# Fitting a nanobody to a HalOD1 domain

The surface this nanobody covers is a patch of helix, loop and β-strand on a HalOD1 output domain-containing protein from Natrinema. The sequence shown may be just one domain of that protein.

Target: MTKNENGRIHRFDSIADETPTEAVIRSHASLRDKQPIDLSPLADAIPCNALNALVNTGDEVTVTFTYEGTQTTVHGDGEIVIHEPA

Starting nanobody: QVQLVESGGGLVQAGGSLRLSCAASGRTSSINIIGWFRQAPGKEREIVGAIMLKYETFYYADSVRGRVTISRDYAQNTVYLQMNSLKPEDTAVYYCAADVSDDDDFANIRGGYDYWGQGTQVTVSS

In silico complex, binder last:
């Protein structure tokens, strides 16, 4: 359930041929108006192969980790949810 | 060798909350994943969620989406399962399990754990 009253929840969808890793990086870059090269390495937050493997095993999973100071949630259906603090 | 002890189970009314603990001892530095599982009478054991300790990455099954949170106390070598908005369907024996593989791909997060606790009963009444 998405709640608008928090005002700090950002939702993105994966695009065709994008890995979960690529979707996370693109979503954060877009949110922060940055290029991917300007973000911290995602591999420091979660091994990229592990993220891709966990998400690609099915639609019935959710993976949550901290990246760029935010809680980032990746759903098996391709949705990315970023909870931005302040 | 790793030993796991669950605690915190009990009887709770629907809509209530409960926090389970998984205390680890032994060669705890070798633990890669701590997983929480449950098994209701007449049903197969299913994953509830897991934490990849090295990266503090959390995995949750869709069946408990939005109602559970896993956390860790590094000083106590303890992992917690906080369960909120409990339903009668959550009634089960809950187990924690430890994977000690050196594998970073976590492909076996749903099963194949090396060590298991004895389980703690959670009963949710209506």
């Amino acid at each position: 359930m998405t709640k608008n009253e928090n005002g700090r929840i950002h939702r993105f969808d994966s695009i065709a041929d994008e890995t979960p890793t690529e979707a996370v990086i693109r979503s954060h870059a877009s949110l922060r108006d940055k290029q991917p090269i300007d973000l911290s390495p995602l591999a420091d937050a979660i091994p990229c192969n592990a993220l891709n493997a966990l998400v690609n095993t099915g639609d019935e999973v959710t993976v949550t980790f901290t990246y760029e100071g935010t809680q980032t949630t990746v759903h098996g259906d391709g949705e990315i949810v970023i909870h931005e603090p302040a | 060798q790793v030993q796991l002890v669950e605690s915190g189970g009990g009887l709770v009314q629907a809509g209530g909350s409960l926090r389970l603990s998984c205390a680890a001892s032994g060669r705890t530095s070798s633990i890669n994943i701590i997983g929480w599982f449950r098994q209701a009478p007449g049903k197969e054991r299913e994953i509830v969620g897991a934490i990849m300790l090295k990266y503090e990455t959390f995995y949750y099954a869709d069946s408990v989406r939005g109602r559970v949170t896993i956390s860790r106390d590094y000083a106590q070598n303890t992992v917690y399962l906080q369960m909120n908005s409990l339903k009668p369907e959550d009634t089960a024996v809950y187990y924690c399990a430890a994977d000690v593989s050196d594998d970073d791909d976590f492909a076996n997060i749903r099963g194949g754990y090396d060590y298991w606790g004895q389980g703690t009963q959670v009963t949710v009444s209506s």

Numbering is sequential along each chain, with no antibody scheme. In the starting design, the binder's CDR2 and adjoining framework form backbone hydrogen bonds with target Glu60, Thr62 and Thr64, while side chains from CDR2 and CDR3 cover target Ile46, Pro47, Ala50 and Leu54.

All structures and binding effects here are computed rather than measured, and may be mistaken. Each variant is built on, and compared with, the best design so far. Replaced residues always belong to the binder.

## Variant 1

Q: What happens with Glu56 to Gly, Phe58 to Leu and Tyr59 to Glu in CDR2, plus Arg110 to Ile in CDR3?

A: Predicted binding is weaker, and the starting design stays. Originally, Glu56 grazes target Thr64, Phe58 pairs with that residue's backbone, Tyr59 covers target Leu54 and Val61, and Arg110 hydrogen-bonds to target Thr57. The variant cannot be placed reliably. A charge on the nonpolar patch under Tyr59 could be costly, but no replacement is isolated.

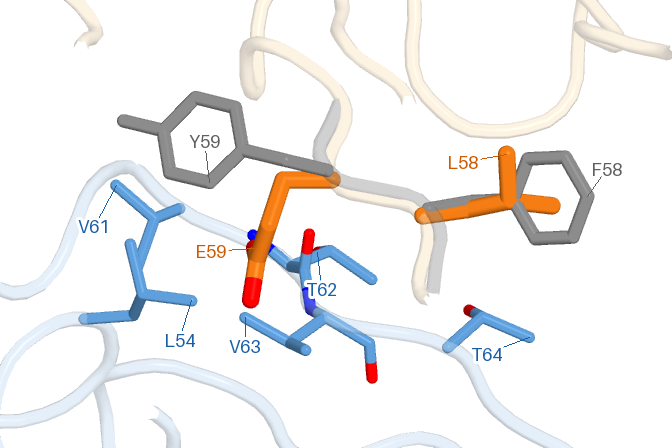
Tyr59 to Glu and Phe58 to Leu, laid onto the earlier pose near target Leu54 and Val61 through Thr64, with old side chains gray, new ones orange and target residues blue. Only one of the repeated predictions is pictured each time, with dashes for its possible hydrogen bonds; a bond that most other predictions lack is treated as absent in the text.

## Variant 2

Q: What does Thr57 to Val in CDR2 do?

A: It is predicted to boost binding greatly, and is carried forward. The threonine lies against target Ile46 and Phe65; valine keeps the Ile46 contact. The shapes are nearly identical, but a methyl replaces the hydroxyl. The gain probably comes from no longer burying a polar group among hydrophobic neighbours.

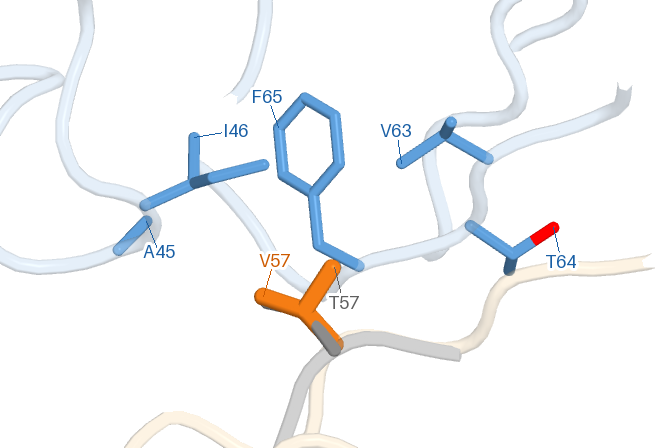
Thr57 to Val, with target Ala45, Ile46 and Val63 through Phe65.

## Variant 3

Q: Does Lys54 to Arg in CDR2 make a difference?

A: Predicted binding is essentially unchanged, so lysine stays. Neither side chain makes lasting contact with the target, and both are positively charged, which plausibly leaves the interface undisturbed.

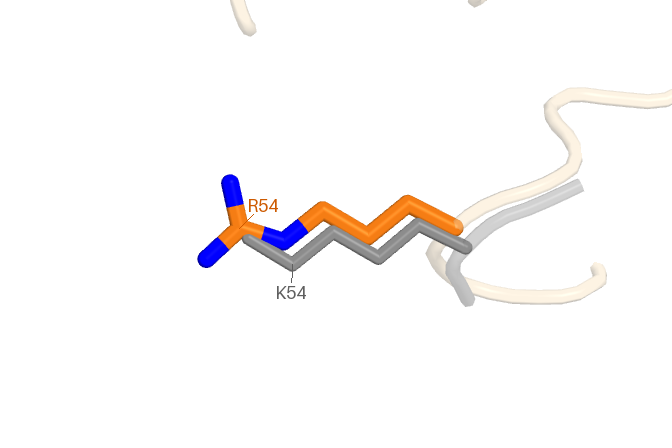
Lys54 to Arg, with no target residue close enough to draw.

## Variant 4

Q: How does Val57 to Leu fare?

A: Leucine is predicted to weaken binding, and valine stays. The longer side chain still meets target Ile46 and also reaches target Val63, while binder Tyr55 gains contact with target Ile46. More contact need not mean a better fit: this site may prefer valine's compact, β-branched shape.

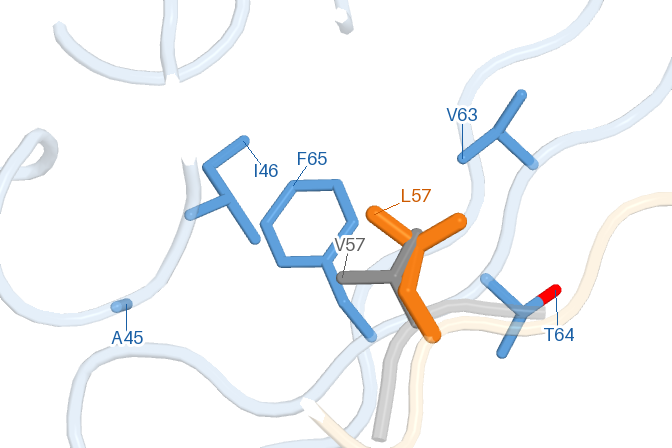
Val57 to Leu, with target Ala45, Ile46 and Val63 through Phe65.

## Variant 5

Q: What follows from Phe58 to Ile in CDR2?

A: Predicted binding is weaker, so phenylalanine remains. The backbone hydrogen bond to target Thr64 survives, but the ring's contact with that residue goes. Binder Tyr55 now touches target Asp44, and binder Arg65 loses a salt bridge to target Glu79. The ring may provide useful cover over the strand.

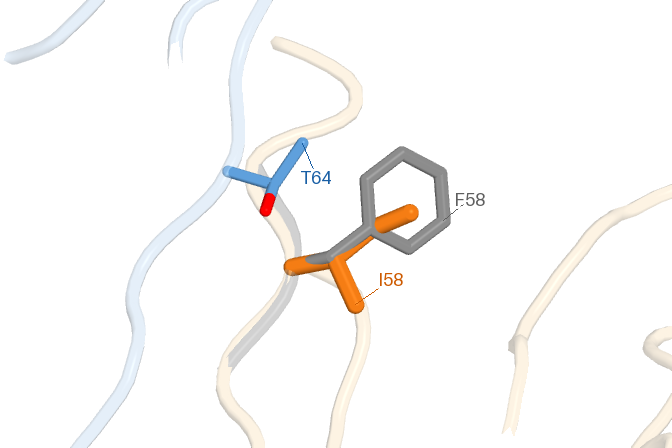
Phe58 to Ile, beside target Thr64.

## Variant 6

Q: And Phe58 to Thr?

A: This replacement is predicted to diminish binding and is set aside. Threonine keeps the backbone pairing and adds a hydrogen bond to the backbone of target Thr64. That bond apparently does not repay the loss of the ring's packing, perhaps because polar groups must give up water to form it.

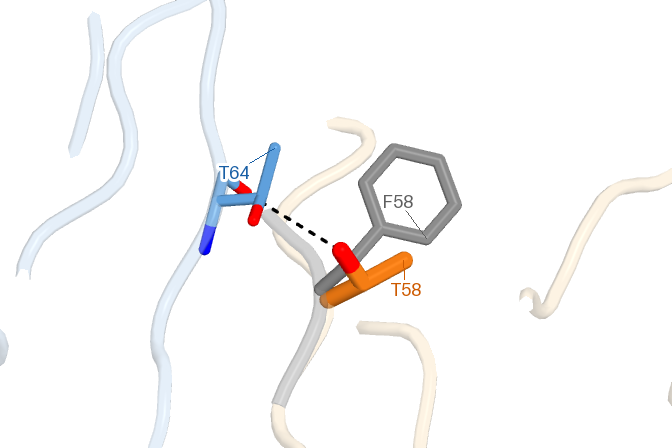
Phe58 to Thr, beside target Thr64.

## Variant 7

Q: What comes of Met52 to Phe and Val57 to Ala in CDR2, with Phe106 to Trp and Ile109 to Thr in CDR3?

A: Predicted binding is much weaker, and none is kept. Phe52 brushes target Pro47, where methionine has no stable contact in the best design so far, and Ala57 still meets target Ile46. Position 106 shifts from target Pro47 and Ala50 to Ile46, Ala50 and Leu54. Thr109 only grazes target Leu54, which isoleucine sits against. Shrinking two hydrophobic side chains while enlarging two others may spoil the fit, though the blame cannot be divided.

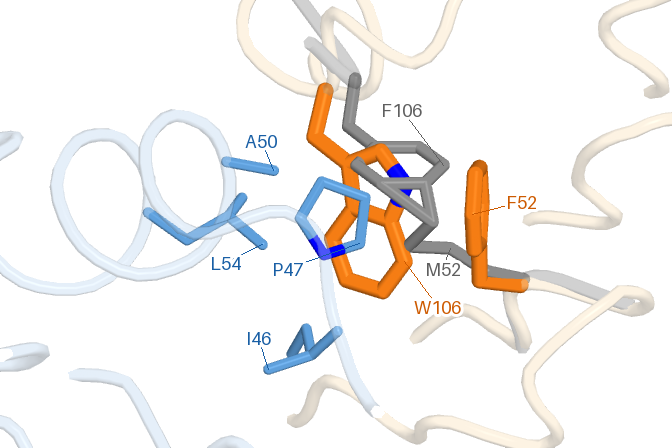
Phe106 to Trp and Met52 to Phe, with target Ile46, Pro47, Ala50 and Leu54.

## Variant 8

Q: What about Tyr55 to Phe and Tyr59 to Lys in CDR2, with Asp105 to Glu and Ile109 to Leu in CDR3?

A: The set is predicted to weaken binding sharply and is dropped. Beforehand, Tyr55 rests on target Pro47, Tyr59 on target Leu54 and Val61, and Ile109 on target Leu54, while Asp105 skims target Ala50. Afterwards there is no dependable model of the complex. The charge at 59 is a suspect, but any of the four could contribute.

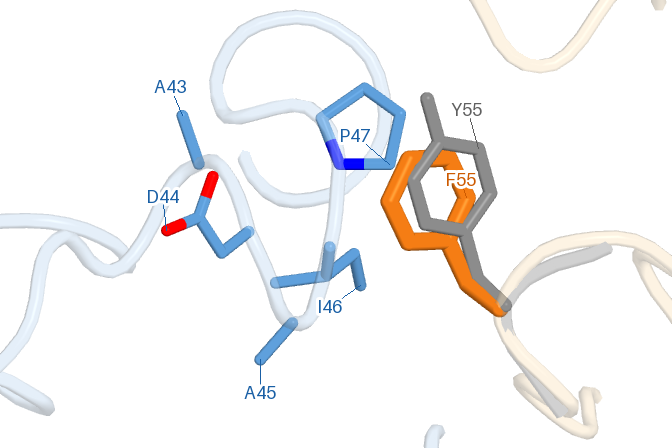
Tyr55 to Phe, with target Ala43 through Pro47.

## Variant 9

Q: What is the effect of Val57 to Trp?

A: Predicted binding is far weaker, so valine stays. Valine nestles against target Ile46, whereas the tryptophan variant finds no convincing position on the target. Together with the leucine result, this suggests a space too tight for a bulky side chain.

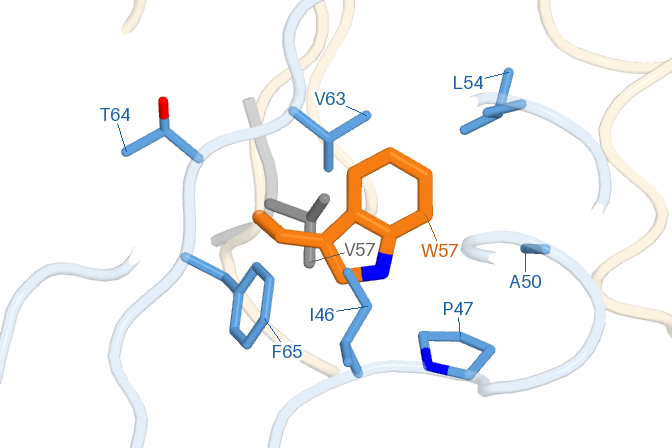
Val57 to Trp, with target Ile46, Pro47, Ala50, Leu54 and Val63 through Phe65.

## Variant 10

Q: How do Tyr55 to Asp, Phe58 to Ile, Phe106 to Glu and Arg110 to Leu work together?

A: They are predicted to diminish binding severely and are discarded. The original Tyr55 and Phe106 both touch target Pro47, with Phe106 also covering target Ala50; Phe58 lies on target Thr64, and Arg110 hydrogen-bonds to target Thr57. The new binding arrangement is too uncertain to read. Acids probably suit the nonpolar surface poorly, although their effect is not isolated.

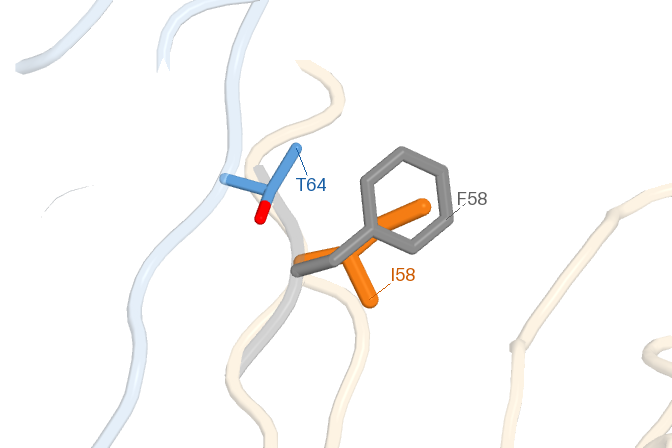
Phe58 to Ile, laid onto the earlier pose beside target Thr64.

## Variant 11

Q: Where does Glu56 to Tyr in CDR2 lead?

A: Predicted binding is much weaker, and glutamate stays. It only brushes target Thr64 and Phe65, yet with tyrosine the binder has no trustworthy placement. Such light contacts do not explain so large an effect.

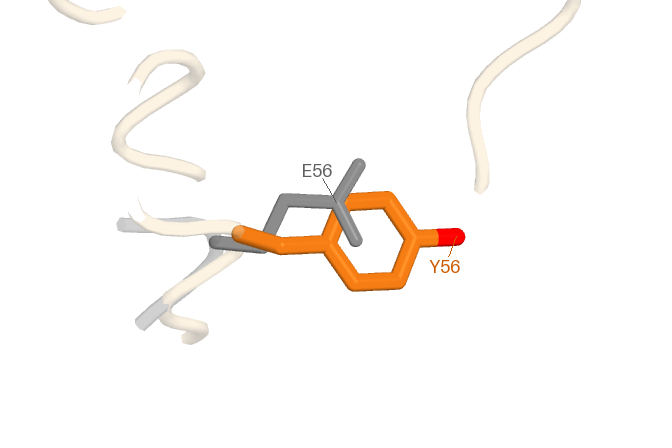
Glu56 to Tyr, with no target residue close enough to draw.

## Variant 12

Q: What does Tyr55 to Leu do?

A: It is predicted to weaken binding, so tyrosine is retained. Both side chains touch target Pro47. Proline rings often stack well against aromatic faces, and leucine may offer a poorer surface for that.

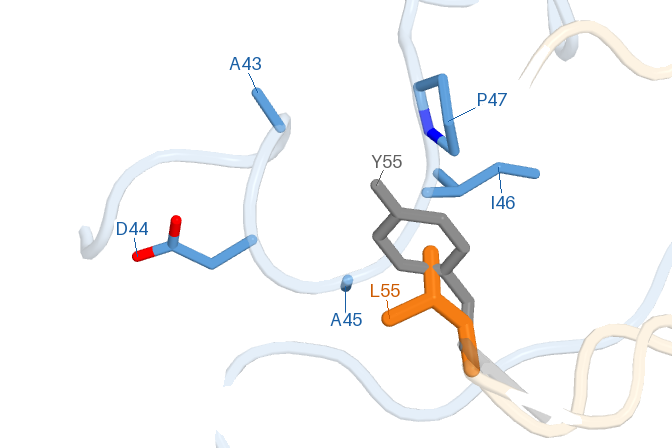
Tyr55 to Leu, with target Ala43 through Pro47.

## Variant 13

Q: How does the design respond to Ile109 to His?

A: Predicted binding is weaker, and isoleucine stays. Histidine gives up the contact with target Leu54 and merely skims target Thr57. Binder Tyr59 also loses target Leu54, and binder Arg65 loses salt bridges to target Asp77 and Glu79. A flat, polar ring seems a poor match for the hydrophobic helix face.

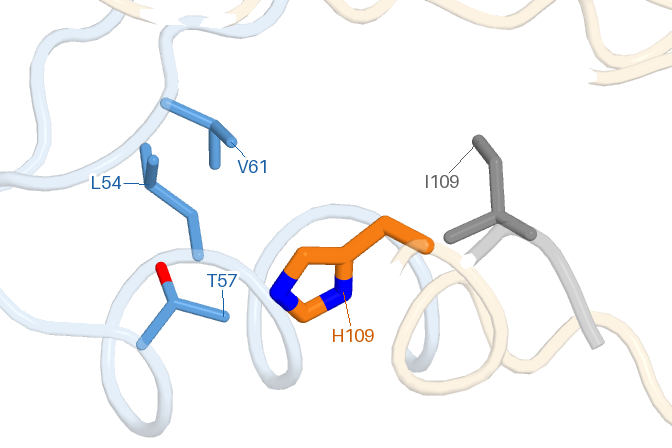
Ile109 to His, with target Leu54, Thr57 and Val61.

## Variant 14

Q: What happens with Tyr55 to Trp?

A: Tryptophan is predicted to strengthen binding and joins Val57 in the best design so far. Where tyrosine meets target Pro47, the indole spreads across target Asp44, Ala45, Ile46 and Pro47. A broad aromatic face appears to suit this stretch, consistent with the leucine result.

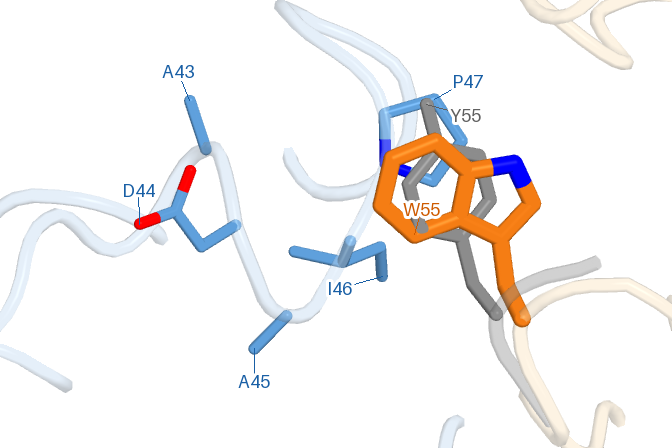
Tyr55 to Trp, with target Ala43 through Pro47.

## Variant 15

Q: With Trp55 in place, how does Phe58 to Ile fare?

A: Again predicted binding is weaker, and phenylalanine stays. As before, the backbone bond to target Thr64 holds while the side-chain contact disappears, supporting the idea that the ring helps in these designs.

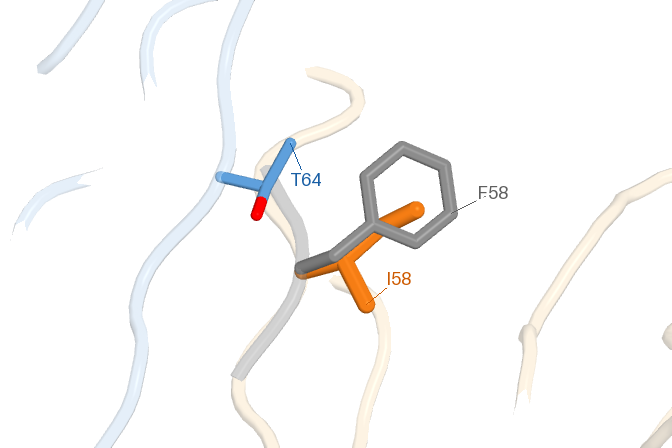
Phe58 to Ile, beside target Thr64.

## Variant 16

Q: What results from Met52 to Leu, Glu56 to Asp and Phe58 to Ile in CDR2, with Asp104 to Leu in CDR3?

A: The combination is predicted to boost binding, and all four are carried forward. Leu52 touches target Leu54, as methionine does in the preceding best design. Asp56 grazes target Thr64 but no longer Phe65, Ile58 keeps only its backbone bond to target Thr64, and Leu104 lacks the aspartate's contact with target Pro47.

Elsewhere, binder Tyr59 gains a hydrogen bond to target Thr57, binder Arg65 a salt bridge to target Glu60, and binder Phe106 contact with target Asn49. Binder Trp55 leaves target Asp44 and Ile46, and binder Tyr60 loses packing against target Thr62. The interface seems to resettle. No single replacement can take the credit, and Ile58, unfavorable alone, may be either accommodated or outweighed.

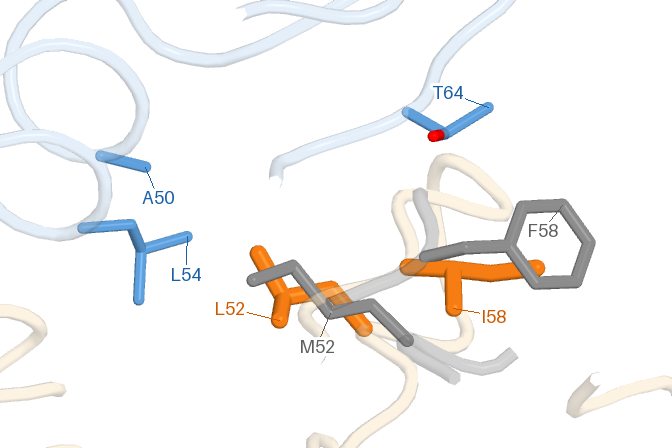
Phe58 to Ile and Met52 to Leu, with target Ala50, Leu54 and Thr64.

## Variant 17

Q: What is the effect of Ile109 to Met?

A: Predicted binding is far weaker, so isoleucine remains. Methionine still reaches target Leu54, but binder Leu52 loses that residue, binder Tyr59 its bond to target Thr57, and binder Phe106 its contact with target Asn49. Binder Val57 gains target Phe65, while binder Asp62 forms a backbone bond with target Glu60 that comes with their negative charges close together. Isoleucine's branched shape may brace its neighbours better than a flexible chain.

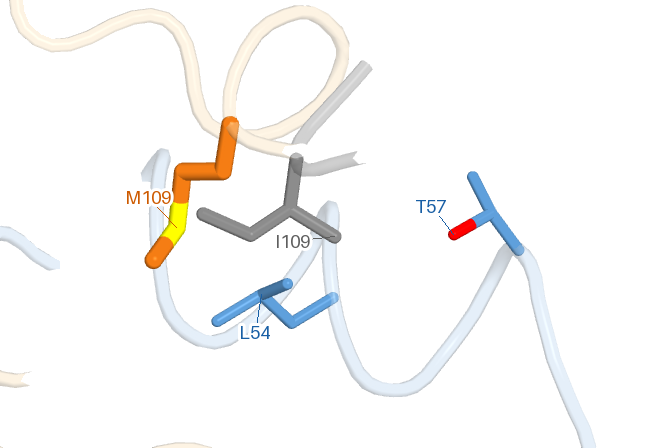
Ile109 to Met, with target Leu54 and Thr57.

## Variant 18

Q: What does Tyr59 to Leu do?

A: It is predicted to diminish binding greatly, and tyrosine stays. Leucine still covers target Leu54 and Val61 but cannot hydrogen-bond to target Thr57. The binder's Leu52, Arg65 and Phe106 lose target Leu54, Glu60 and Asn49 respectively, although its Val57 gains target Phe65 and its Asp62 a backbone bond to target Glu60. Tyrosine probably contributes through both ring and hydroxyl.

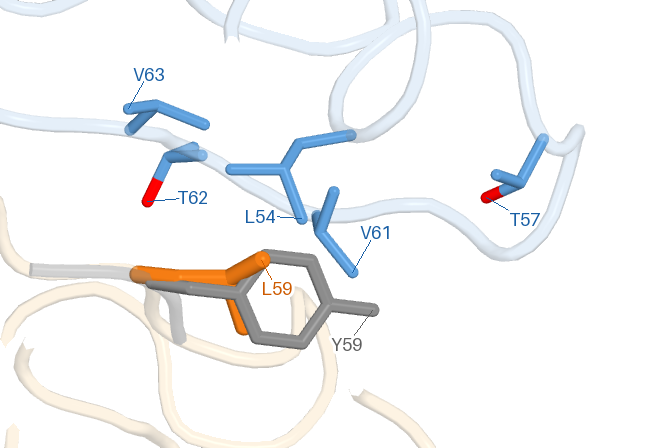
Tyr59 to Leu, with target Leu54, Thr57 and Val61 through Val63.

## What this target wants from a binder

The best design overall is variant 16, with Leu52, Trp55, Asp56, Val57, Ile58 and Leu104 differing from the start. Its predicted binding is far stronger, and its interface is modelled with confidence.

Final nanobody: QVQLVESGGGLVQAGGSLRLSCAASGRTSSINIIGWFRQAPGKEREIVGAILLKWDVIYYADSVRGRVTISRDYAQNTVYLQMNSLKPEDTAVYYCAADVSDDLDFANIRGGYDYWGQGTQVTVSS

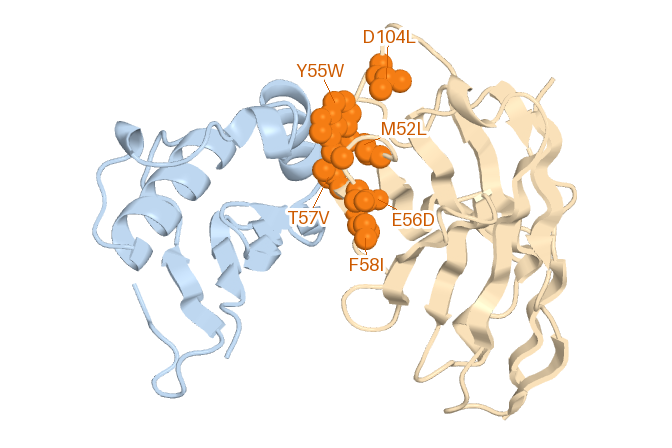
The final complex, with the target pale blue, the binder pale orange and side chains that differ from the start as orange spheres.

The predictions favor a binder that pairs with the target's strand and covers the nonpolar surface beside it. Binder positions 58 and 60 supply backbone bonds to target Thr64 and Thr62, while binder Asp62 and Arg65 add polar contacts around target Glu60 and His75.

Among the binder's side chains, the predictions favor compact valine at 57 against target Ile46, broad tryptophan at 55 over target Pro47, and tyrosine at 59 bridging target Leu54, Val61 and Thr57. Isoleucine at 109 completes the cover of target Leu54, alongside Leu52 and Phe106, whose individual contributions are untested. At 58, phenylalanine is preferred in single comparisons, and isoleucine comes out ahead only in combination.

The predictions argue against a hydroxyl or extra bulk at 57, tyrosine at 56, leucine at 55 or 59, and histidine or methionine at 109. Charges at 55, 59 or 106 also look risky, though they appear only alongside other replacements.